Refining a minibinder against a DUF2059 protein

The target was a DUF2059 domain-containing protein from Chlamydiota, possibly a single domain of it. Its binding site was mostly helical, with many aromatic and aliphatic side chains and several charged ones.

Target sequence: MSNLTKKKDIIELIRWCVLTPEALDQVLYGYVIAALGDRKDNPKLIIDIVKKKVTEDSFIEQFVPAFDAKCTHEEIKYLLDFYKSDVMKKFMAGKNISTPIFEAFNTIIKEVLETSK

Starting binder, 69 residues with two helices: SKKTRIDIIFEIRDALLEAIDKETDKRVAKARKTGSPKKSAQVLAFGLFLENTVNMAIAKNVAEEAKKQ

Computed backbone of the complex, before any changes:
């Protein structure tokens, strides 16, 4: 780690880009259901516990080395500015681009799954 | 050895993420030659968006498959 301000900026980026409430809700449901297997626990309660845990600094800090190795500090600053910008807010509110890309990946997954042996 | 359908879904995830990482790394390297962090950060942002979108699609498919059992 080159300095503490880069680390702080990376942590903030992870909170804004990776661990958004929307992304967590969708991703955690599938992964919690898979981890539970045949257990009859209430997945919503487990999801709420996991959401609290993944927003803790001790959890987020585990991802810092990967971002530090792959990105320059200047790139991190620009990513932060971008994700907080009005352009990104409009992109997230408009589903015209994200929904078709999601459905394209979903189609690939289903096609490969159905033809796999 | 035999694989479950959920195993296959995670293999698809790994393949998609690897492809996105390789293309992102290639385009980041190209963008950095200009010395502009704006261009390389835009490539990184799009790569991150694609990876997040893959993970959401994978999570949906895992949940659907797990409910069949």
């Amino acid at each position: 780690m080159s300095n503490l301000t880069k680390k702080k900026d990376i942590i903030e980026l992870i909170r804004w880009c990776v661990l958004t409430p929307e992304a967590l809700d969708q991703v955690l449901y599938g992964y919690v259901i898979a981890a539970l297997g045949d257990r009859k626990d209430n997945p919503k309660l487990i999801i709420d516990i996991v959401k609290k845990k993944v927003t803790e600094d001790s959890f987020i800090e585990q991802f810092v080395p990967a971002f530090d190795a792959k990105c320059t500090h200047e790139e991190i600053k620009y990513l932060l500015d971008f994700y907080k910008s009005d352009v990104m807010k409009k992109f997230m509110a408009g589903k015209n681009i994200s929904t078709p890309i999601f459905e394209a990946f979903n189609t690939i997954i289903k096609e490969v799954l159905e033809t796999s042996k | 050895s035999k694989k479950t359908r959920i195993d296959i879904i995670f293999e698809i995830r790994d393949a998609l993420l690897e492809a996105i990482d390789k293309e992102t790394d290639k385009r980041v390297a190209k963008a950095r030659k200009t010395g502009s962090p704006k261009k390389s950060a835009q490539v990184l942002a799009f790569g991150l968006f694609l990876e997040n979108t893959v993970n959401m699609a994978i999570a949906k498919n895992v949940a659907e498959e797990a409910k069949k059992q």

Every structure and binding effect described here was predicted by computation, and none was measured. Each trial altered the baseline, the best design up to that point, and its changes were discarded unless stated otherwise. All changes were made in the binder, and three-letter names refer to the target unless marked as the binder's.

(1) Threonine 53 was changed to isoleucine and asparagine 61 to leucine. The threonine had touched Ile101, Phe102 and Phe105, while the asparagine hydrogen-bonded to Asn106 and Lys110. In silico, affinity fell far below the baseline. The isoleucine added Ser98, and the leucine kept its neighbours but made neither hydrogen bond, which probably left those polar groups poorly satisfied.

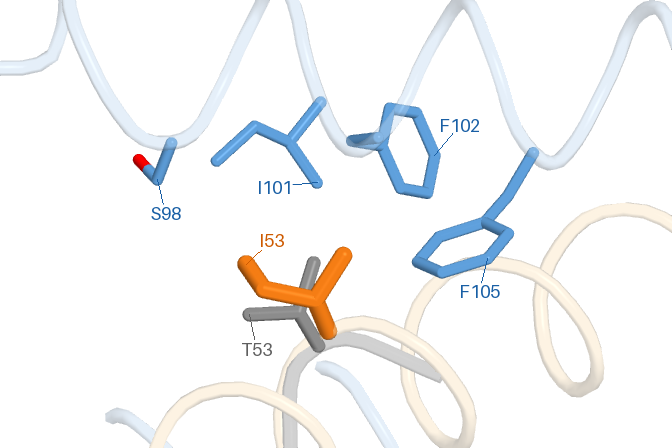
Threonine 53 to isoleucine beside Ser98, Ile101, Phe102 and Phe105, with the old side chain gray, the new one orange and target residues blue. Each close-up shows one of several predicted models, with close polar atoms joined by dashes; the discussion ignores those that don't recur across predictions.

(2) Alanine 59, which lay against Val27, was changed to arginine, and glutamate 64, salt-bridged to Lys110, to glutamine. The binder was predicted to be looser than the baseline. The arginine lay along Gln26 and Tyr29 instead, and the glutamine made only a hydrogen bond to Lys110. Either the added bulk or the lost charge pair could have been responsible.

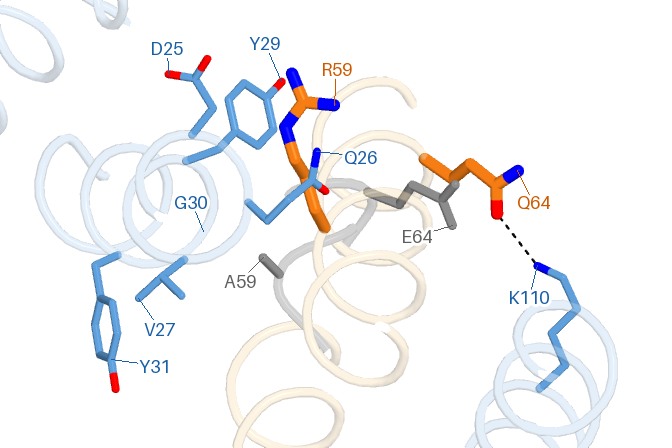
Alanine 59 to arginine and glutamate 64 to glutamine, with target Gln26, Val27, Tyr29 and Lys110.

(3) Threonine 53 was again changed to isoleucine, now with methionine 56 to glutamine. Both old residues had touched Phe102, and the methionine also Gln26. Predicted affinity increased, and this variant became the baseline. The glutamine hydrogen-bonded to Gln26, while the isoleucine plausibly suited its nonpolar neighbours better than threonine had. Its presence here pointed to the leucine as the likelier problem in trial 1.

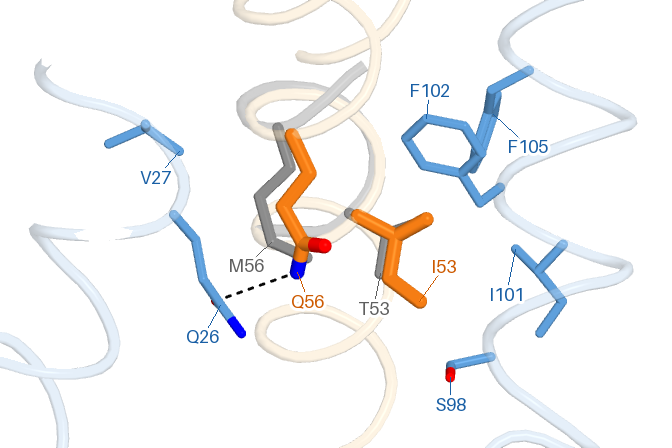
Threonine 53 to isoleucine and methionine 56 to glutamine, with target Gln26, Ile101, Phe102 and Phe105.

(4) This trial changed isoleucine 12 to valine, phenylalanine 49 to glutamine, asparagine 55 to methionine and alanine 57 to methionine. The isoleucine had touched Ile109, Val112 and Leu113, and the phenylalanine Met92, Ile97, Ser98 and Ile101. The asparagine had hydrogen-bonded to Tyr31, and the alanine met Phe102. Introducing these changes greatly decreased computed affinity. The valine lost Leu113, the glutamine shifted to Met88 and Phe91, and the Tyr31 bond disappeared. Wider contacts from methionine 57 apparently could not compensate.

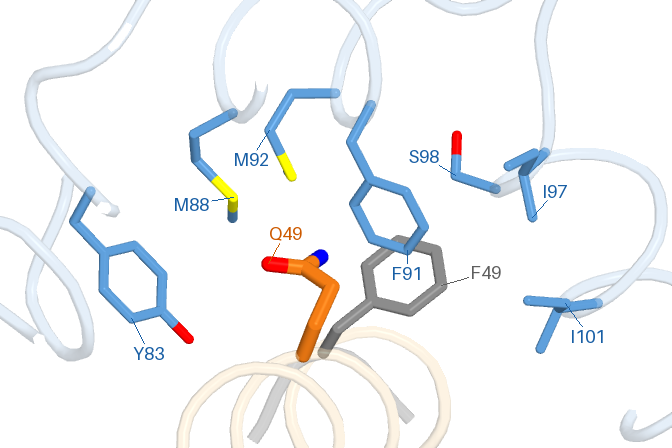
Phenylalanine 49 to glutamine, with target Met88, Phe91, Met92 and Ile101.

(5) The changes were isoleucine 6 to phenylalanine, arginine 32 to phenylalanine, glutamine 42 to serine and lysine 67 to glutamate. The arginine had bonded to Glu75 and the Lys70 backbone, the isoleucine touched Ala34, and the others made little contact. According to the prediction, the binder became much worse at holding the target. No reliable bound structure emerged, although phenylalanine could not have supplied the arginine's polar bonds.

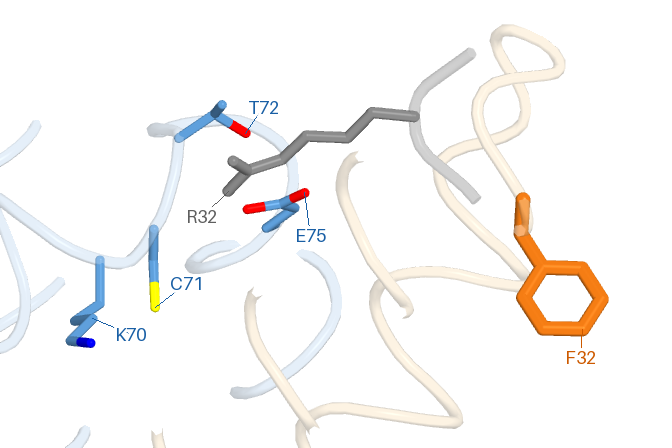
Arginine 32 to phenylalanine, overlaid on the earlier design's pose, with target Lys70 and Glu75.

(6) Aspartate 21, which had no lasting target contact, was changed to glutamate, and phenylalanine 49, beside Met92 and Ile101, to tyrosine. Binding was expected to stay about level with the baseline. The glutamate remained unengaged, and the tyrosine kept Met92, Ser98 and Ile101, suggesting that either aromatic ring could serve there.

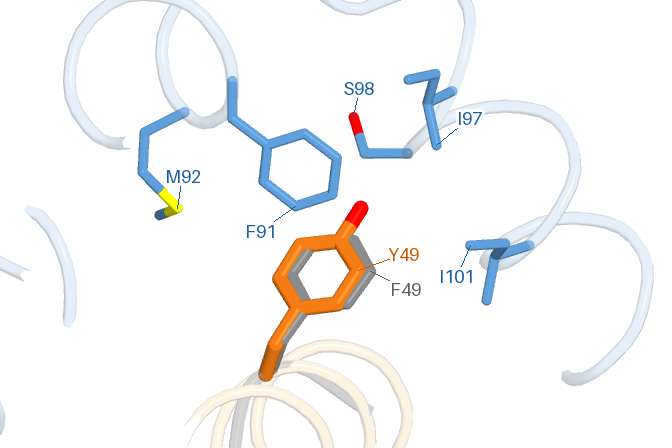
Phenylalanine 49 to tyrosine, with target Met92, Ser98 and Ile101.

(7) Alanine 19 was changed to arginine, leucine 44 to arginine, valine 54 to alanine and valine 62 to leucine. Position 19 had no steady partner, 44 touched Cys71, Glu75 and Leu79, 54 touched Phe105, and 62 touched Gly30 and Ala34. In silico, affinity improved, and all four changes entered the baseline. Binder Arg44 hydrogen-bonded to the Lys70 backbone, and binder Leu62 added Tyr31. These gains may have outweighed repulsion between the arginine and the lysine. The other two positions gained no partners.

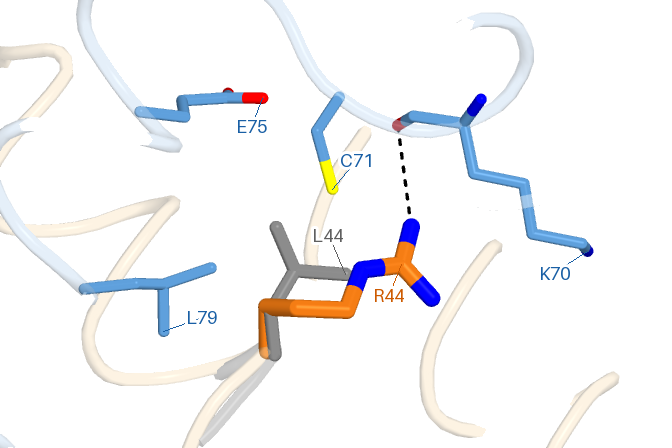
Leucine 44 to arginine, with target Lys70, Cys71, Glu75 and Leu79.

(8) Isoleucine 12 was changed to methionine, alanine 45 to valine, alanine 54 to valine and glutamate 65 to aspartate. The isoleucine had touched Ile109 and Val112, the alanines Phe82 and Phe105 respectively, and the glutamate grazed Leu113. The modelled binder was far looser than the baseline. The methionine traded Val112 for Phe105 and Ile108, and binder Val45 added Leu79 and Tyr83. These extra contacts may have reflected crowding.

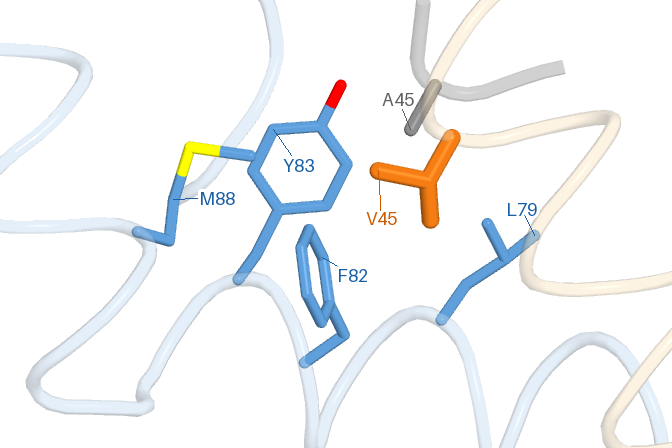
Alanine 45 to valine, with target Leu79, Phe82 and Tyr83.

(9) Lysine 38, resting on Tyr78, was changed to glutamate, and asparagine 61, bonded to Asn106 and Lys110, to glutamine. Computed affinity decreased. The glutamate still met Tyr78, but the glutamine hydrogen-bonded only to Asn106, and binder Gln56 lost Gln26. Together with trial 1, this suggested that both length and polarity mattered at position 61.

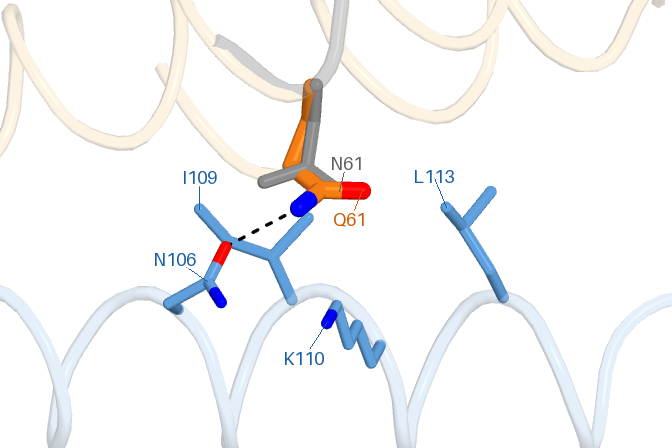
Asparagine 61 to glutamine, with target Asn106, Ile109 and Lys110.

(10) Isoleucine 20, against Phe105, was changed to methionine, and arginine 32, bonded to Lys70 and Glu75, to asparagine. Introducing the pair sharply decreased predicted affinity. The methionine kept Phe105, but the asparagine only brushed Glu75, and binder Arg44 also lost its bond to Lys70. A short, neutral side chain probably could not replace the arginine's reach and charge.

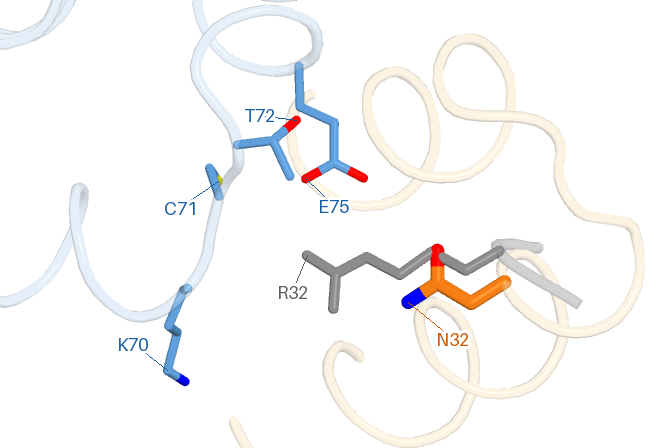
Arginine 32 to asparagine, with target Lys70 and Glu75.

(11) Isoleucine 8, touching Leu113 and Ser116, was changed to methionine, and alanine 41, touching Glu75, to valine. The prediction made the binder worse at holding the target. The methionine kept both partners and the valine added Tyr78 and Leu79, but binder Pro37 and Lys38 lost Glu74 and Tyr78 respectively. The branched valine may have propped that end of the second helix away.

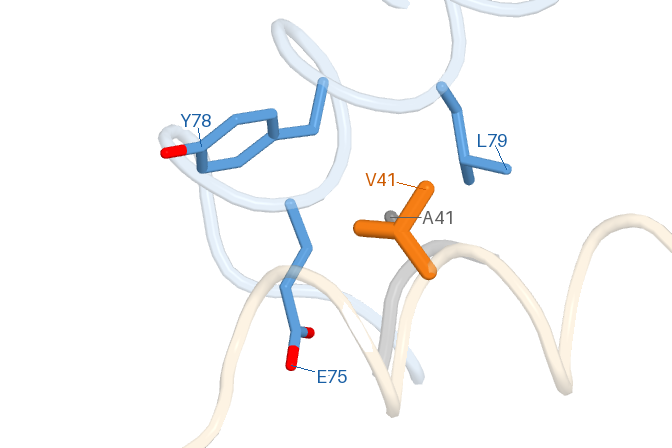
Alanine 41 to valine, with target Glu75, Tyr78 and Leu79.

(12) Phenylalanine 10 was changed to glutamine and alanine 59 to valine. Both had touched Tyr31, and the alanine also Val27. Binding was expected to decrease relative to the baseline. The glutamine found no steady partner, and although the valine added Gly30, binder Ala63 and Lys67 lost Tyr29. Lost aromatic packing and crowding at position 59 were both plausible causes.

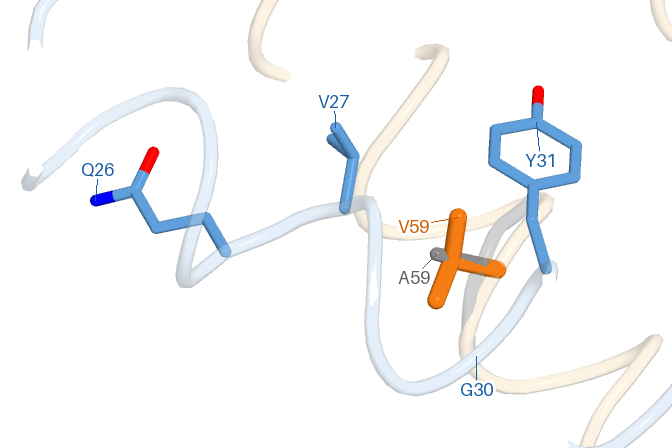
Alanine 59 to valine, with target Val27, Gly30 and Tyr31.

(13) Phenylalanine 10, against Tyr31, was changed to tyrosine, and leucine 16, against Phe105, to phenylalanine. In silico, affinity improved over the baseline, and both changes were carried forward. The tyrosine retained Tyr31, while the new phenylalanine spanned Phe105, Ile108 and Ile109. Fuller coverage of this hydrophobic patch was a likely reason, though neither change was tested alone.

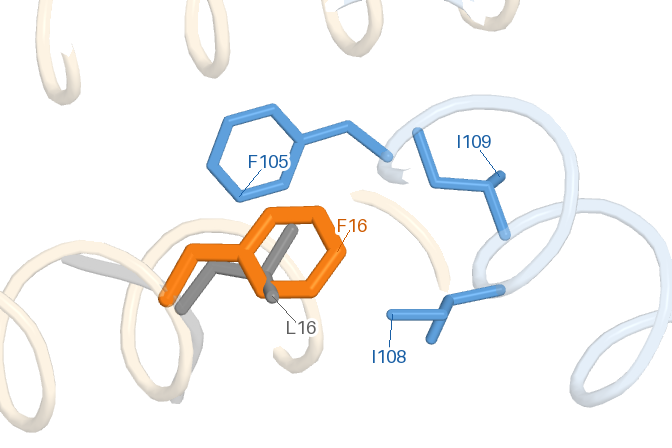
Leucine 16 to phenylalanine, with target Phe105, Ile108 and Ile109.

(14) The changes were isoleucine 12 to methionine, arginine 44 to histidine, glutamate 65 to arginine and lysine 67 to glutamate. The isoleucine had touched Ile109 and Val112, and the arginine bonded to the Lys70 backbone. The glutamate had grazed Leu113, and the lysine met Tyr29 and Ile33. The binder was predicted to be much looser. The histidine made no backbone bond, the methionine added Ile108, and binder Glu67 hydrogen-bonded to Tyr29 but left Ile33. The missing backbone bond may have mattered, as may the methionine shared with trial 8.

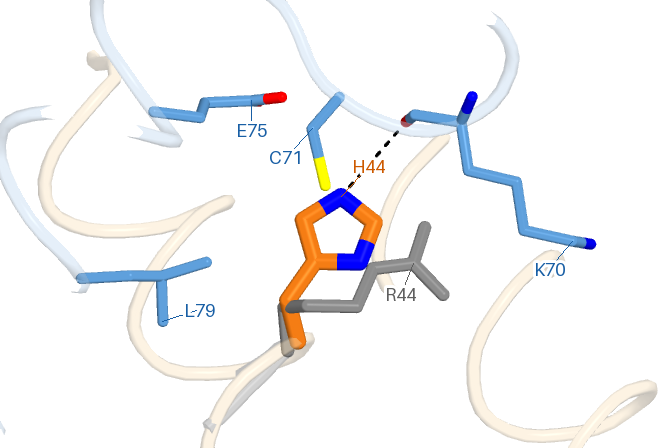
Arginine 44 to histidine, with target Lys70, Cys71 and Leu79.

(15) Isoleucine 9, touching Leu113, was changed to leucine, and glutamine 42, without a steady partner, to leucine. Predicted affinity was roughly maintained. Binder Leu9 kept Leu113 and binder Leu42 reached Phe82, a gain perhaps offset as binder Ala57 lost Phe105 and binder Ile58 lost Tyr31.

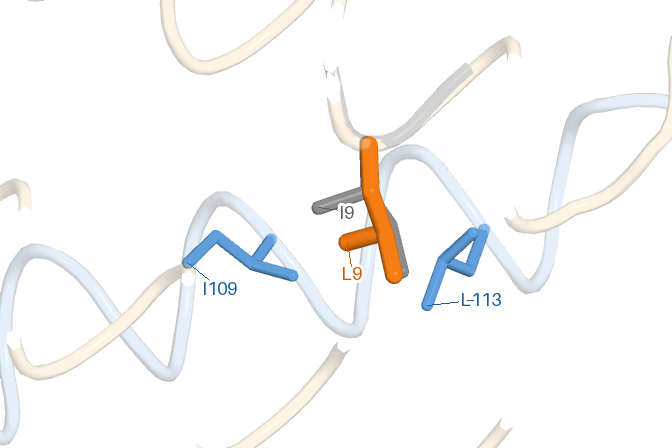
Isoleucine 9 to leucine, with target Ile109 and Leu113.

(16) Glutamine 42 to leucine was repeated, alongside isoleucine 58 to valine. The isoleucine had bridged Tyr31 and Ile109. Introducing these changes left computed affinity essentially unchanged. The leucine again reached Phe82, while the shorter valine kept only Tyr31. The two effects were presumably small or cancelled each other.

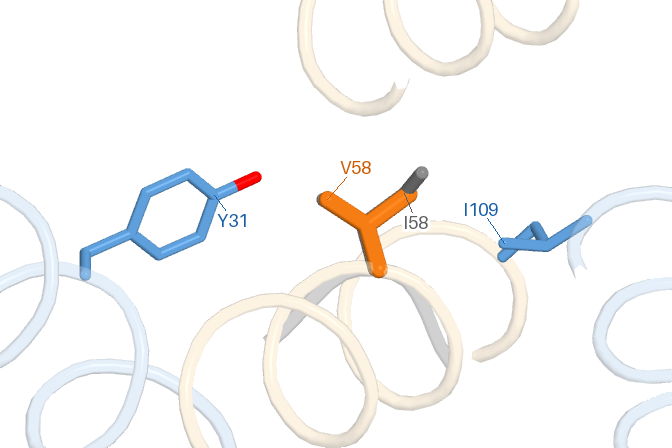
Isoleucine 58 to valine, with target Tyr31 and Ile109.

(17) Arginine 13, lying on Tyr31, was changed to leucine, and alanine 41, against Glu75 and Tyr78, to tryptophan. According to the prediction, the binder held the target far less well. It could not be placed reliably, so contacts offered no explanation, but an oversized tryptophan would fit the crowding suspected in trial 11.

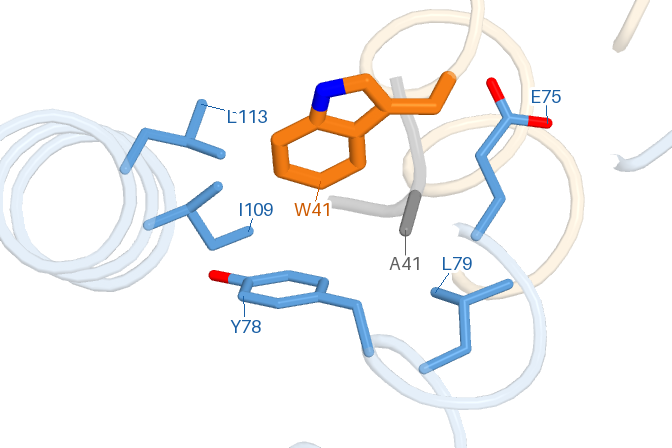
Alanine 41 to tryptophan, with target Glu75, Tyr78 and Leu79.

(18) Arginine 13 was changed to leucine, arginine 32 to methionine, leucine 48 to phenylalanine and alanine 66 to threonine. Position 13 had touched Tyr31, 32 bonded to Lys70 and Glu75, 48 touched Phe67 and Tyr83, and 66 touched Ile33. Binding was expected to fall steeply. Without a dependable bound structure the cause remained uncertain, although the Glu75 salt bridge was again impossible.

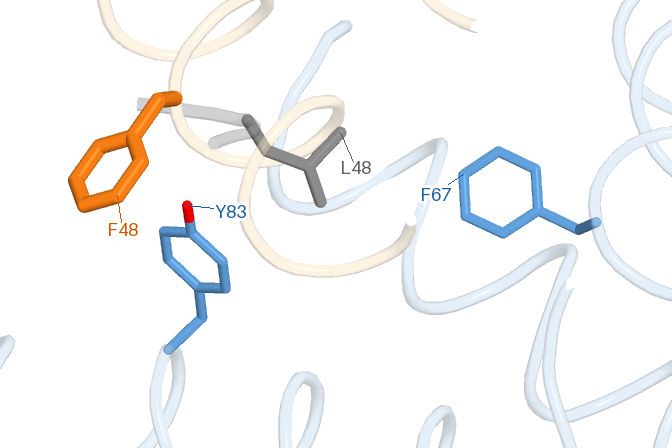
Leucine 48 to phenylalanine, with target Phe67 and Tyr83.

(19) Alanine 45, against Phe82, was changed to isoleucine, and leucine 62, against Gly30, Tyr31 and Ala34, to tyrosine. In silico, affinity declined greatly. The isoleucine added Leu79, but the tyrosine lost Tyr31, and binder Ile6, Ala59 and Ala66 lost contacts along the same target helix. One or both larger side chains may have wedged the surfaces apart.

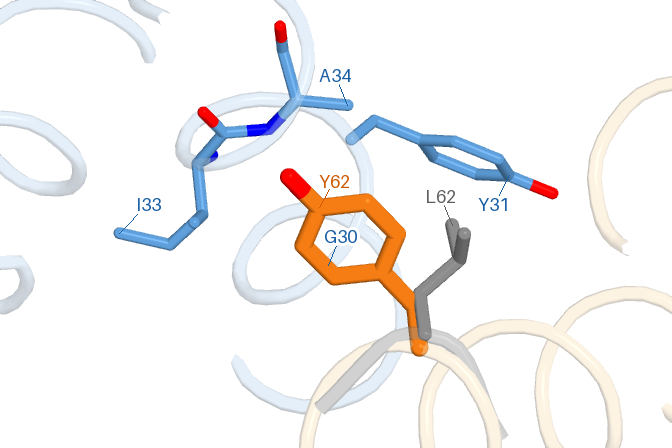
Leucine 62 to tyrosine, with target Gly30, Tyr31, Ile33 and Ala34.

The best design was that of trial 13, which also carried the changes from trials 3 and 7. It was predicted to bind far better than the starting binder, and its interface was modelled with confidence.

Final sequence: SKKTRIDIIYEIRDAFLERIDKETDKRVAKARKTGSPKKSAQVRAFGLFLENIANQAIAKNLAEEAKKQ

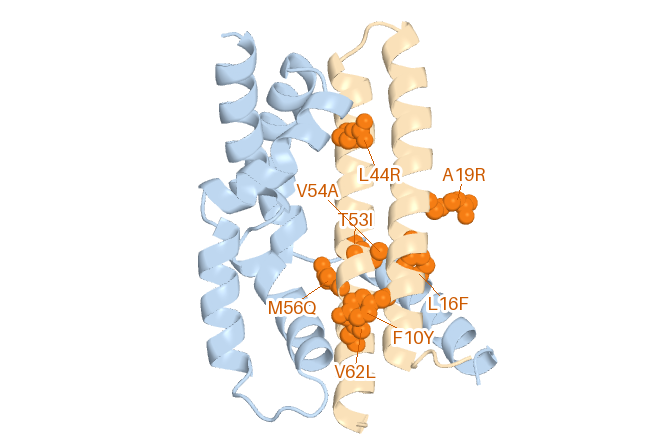
The final complex, with the target pale blue, the binder pale orange and side chains that differ from the start as orange spheres.

Because every trial combined changes, the preferences of single positions remained inferences. The predictions favored hydrophobic coverage of the target from Ile101 to Leu113, supplied by binder Ile12, Phe16 and Ile53 and an aromatic ring at 49. Around target Tyr31, they favored an aromatic residue at binder position 10 and leucine at 62.

They also favored polar side chains matched to particular partners. Binder Arg32 paired with Glu75 and, like binder Arg44, bonded to the Lys70 backbone. Binder Gln56 met Gln26, binder Asn61 bridged Asn106 and Lys110, and binder Glu64 complemented the charge of Lys110.

Binder positions 9, 21, 42 and 58 tolerated the changes tried. The predictions disfavored variants that replaced binder Ile12, Arg32 or Asn61, or enlarged the alanines at 41, 45 and 59, where small side chains probably let the helices sit close together.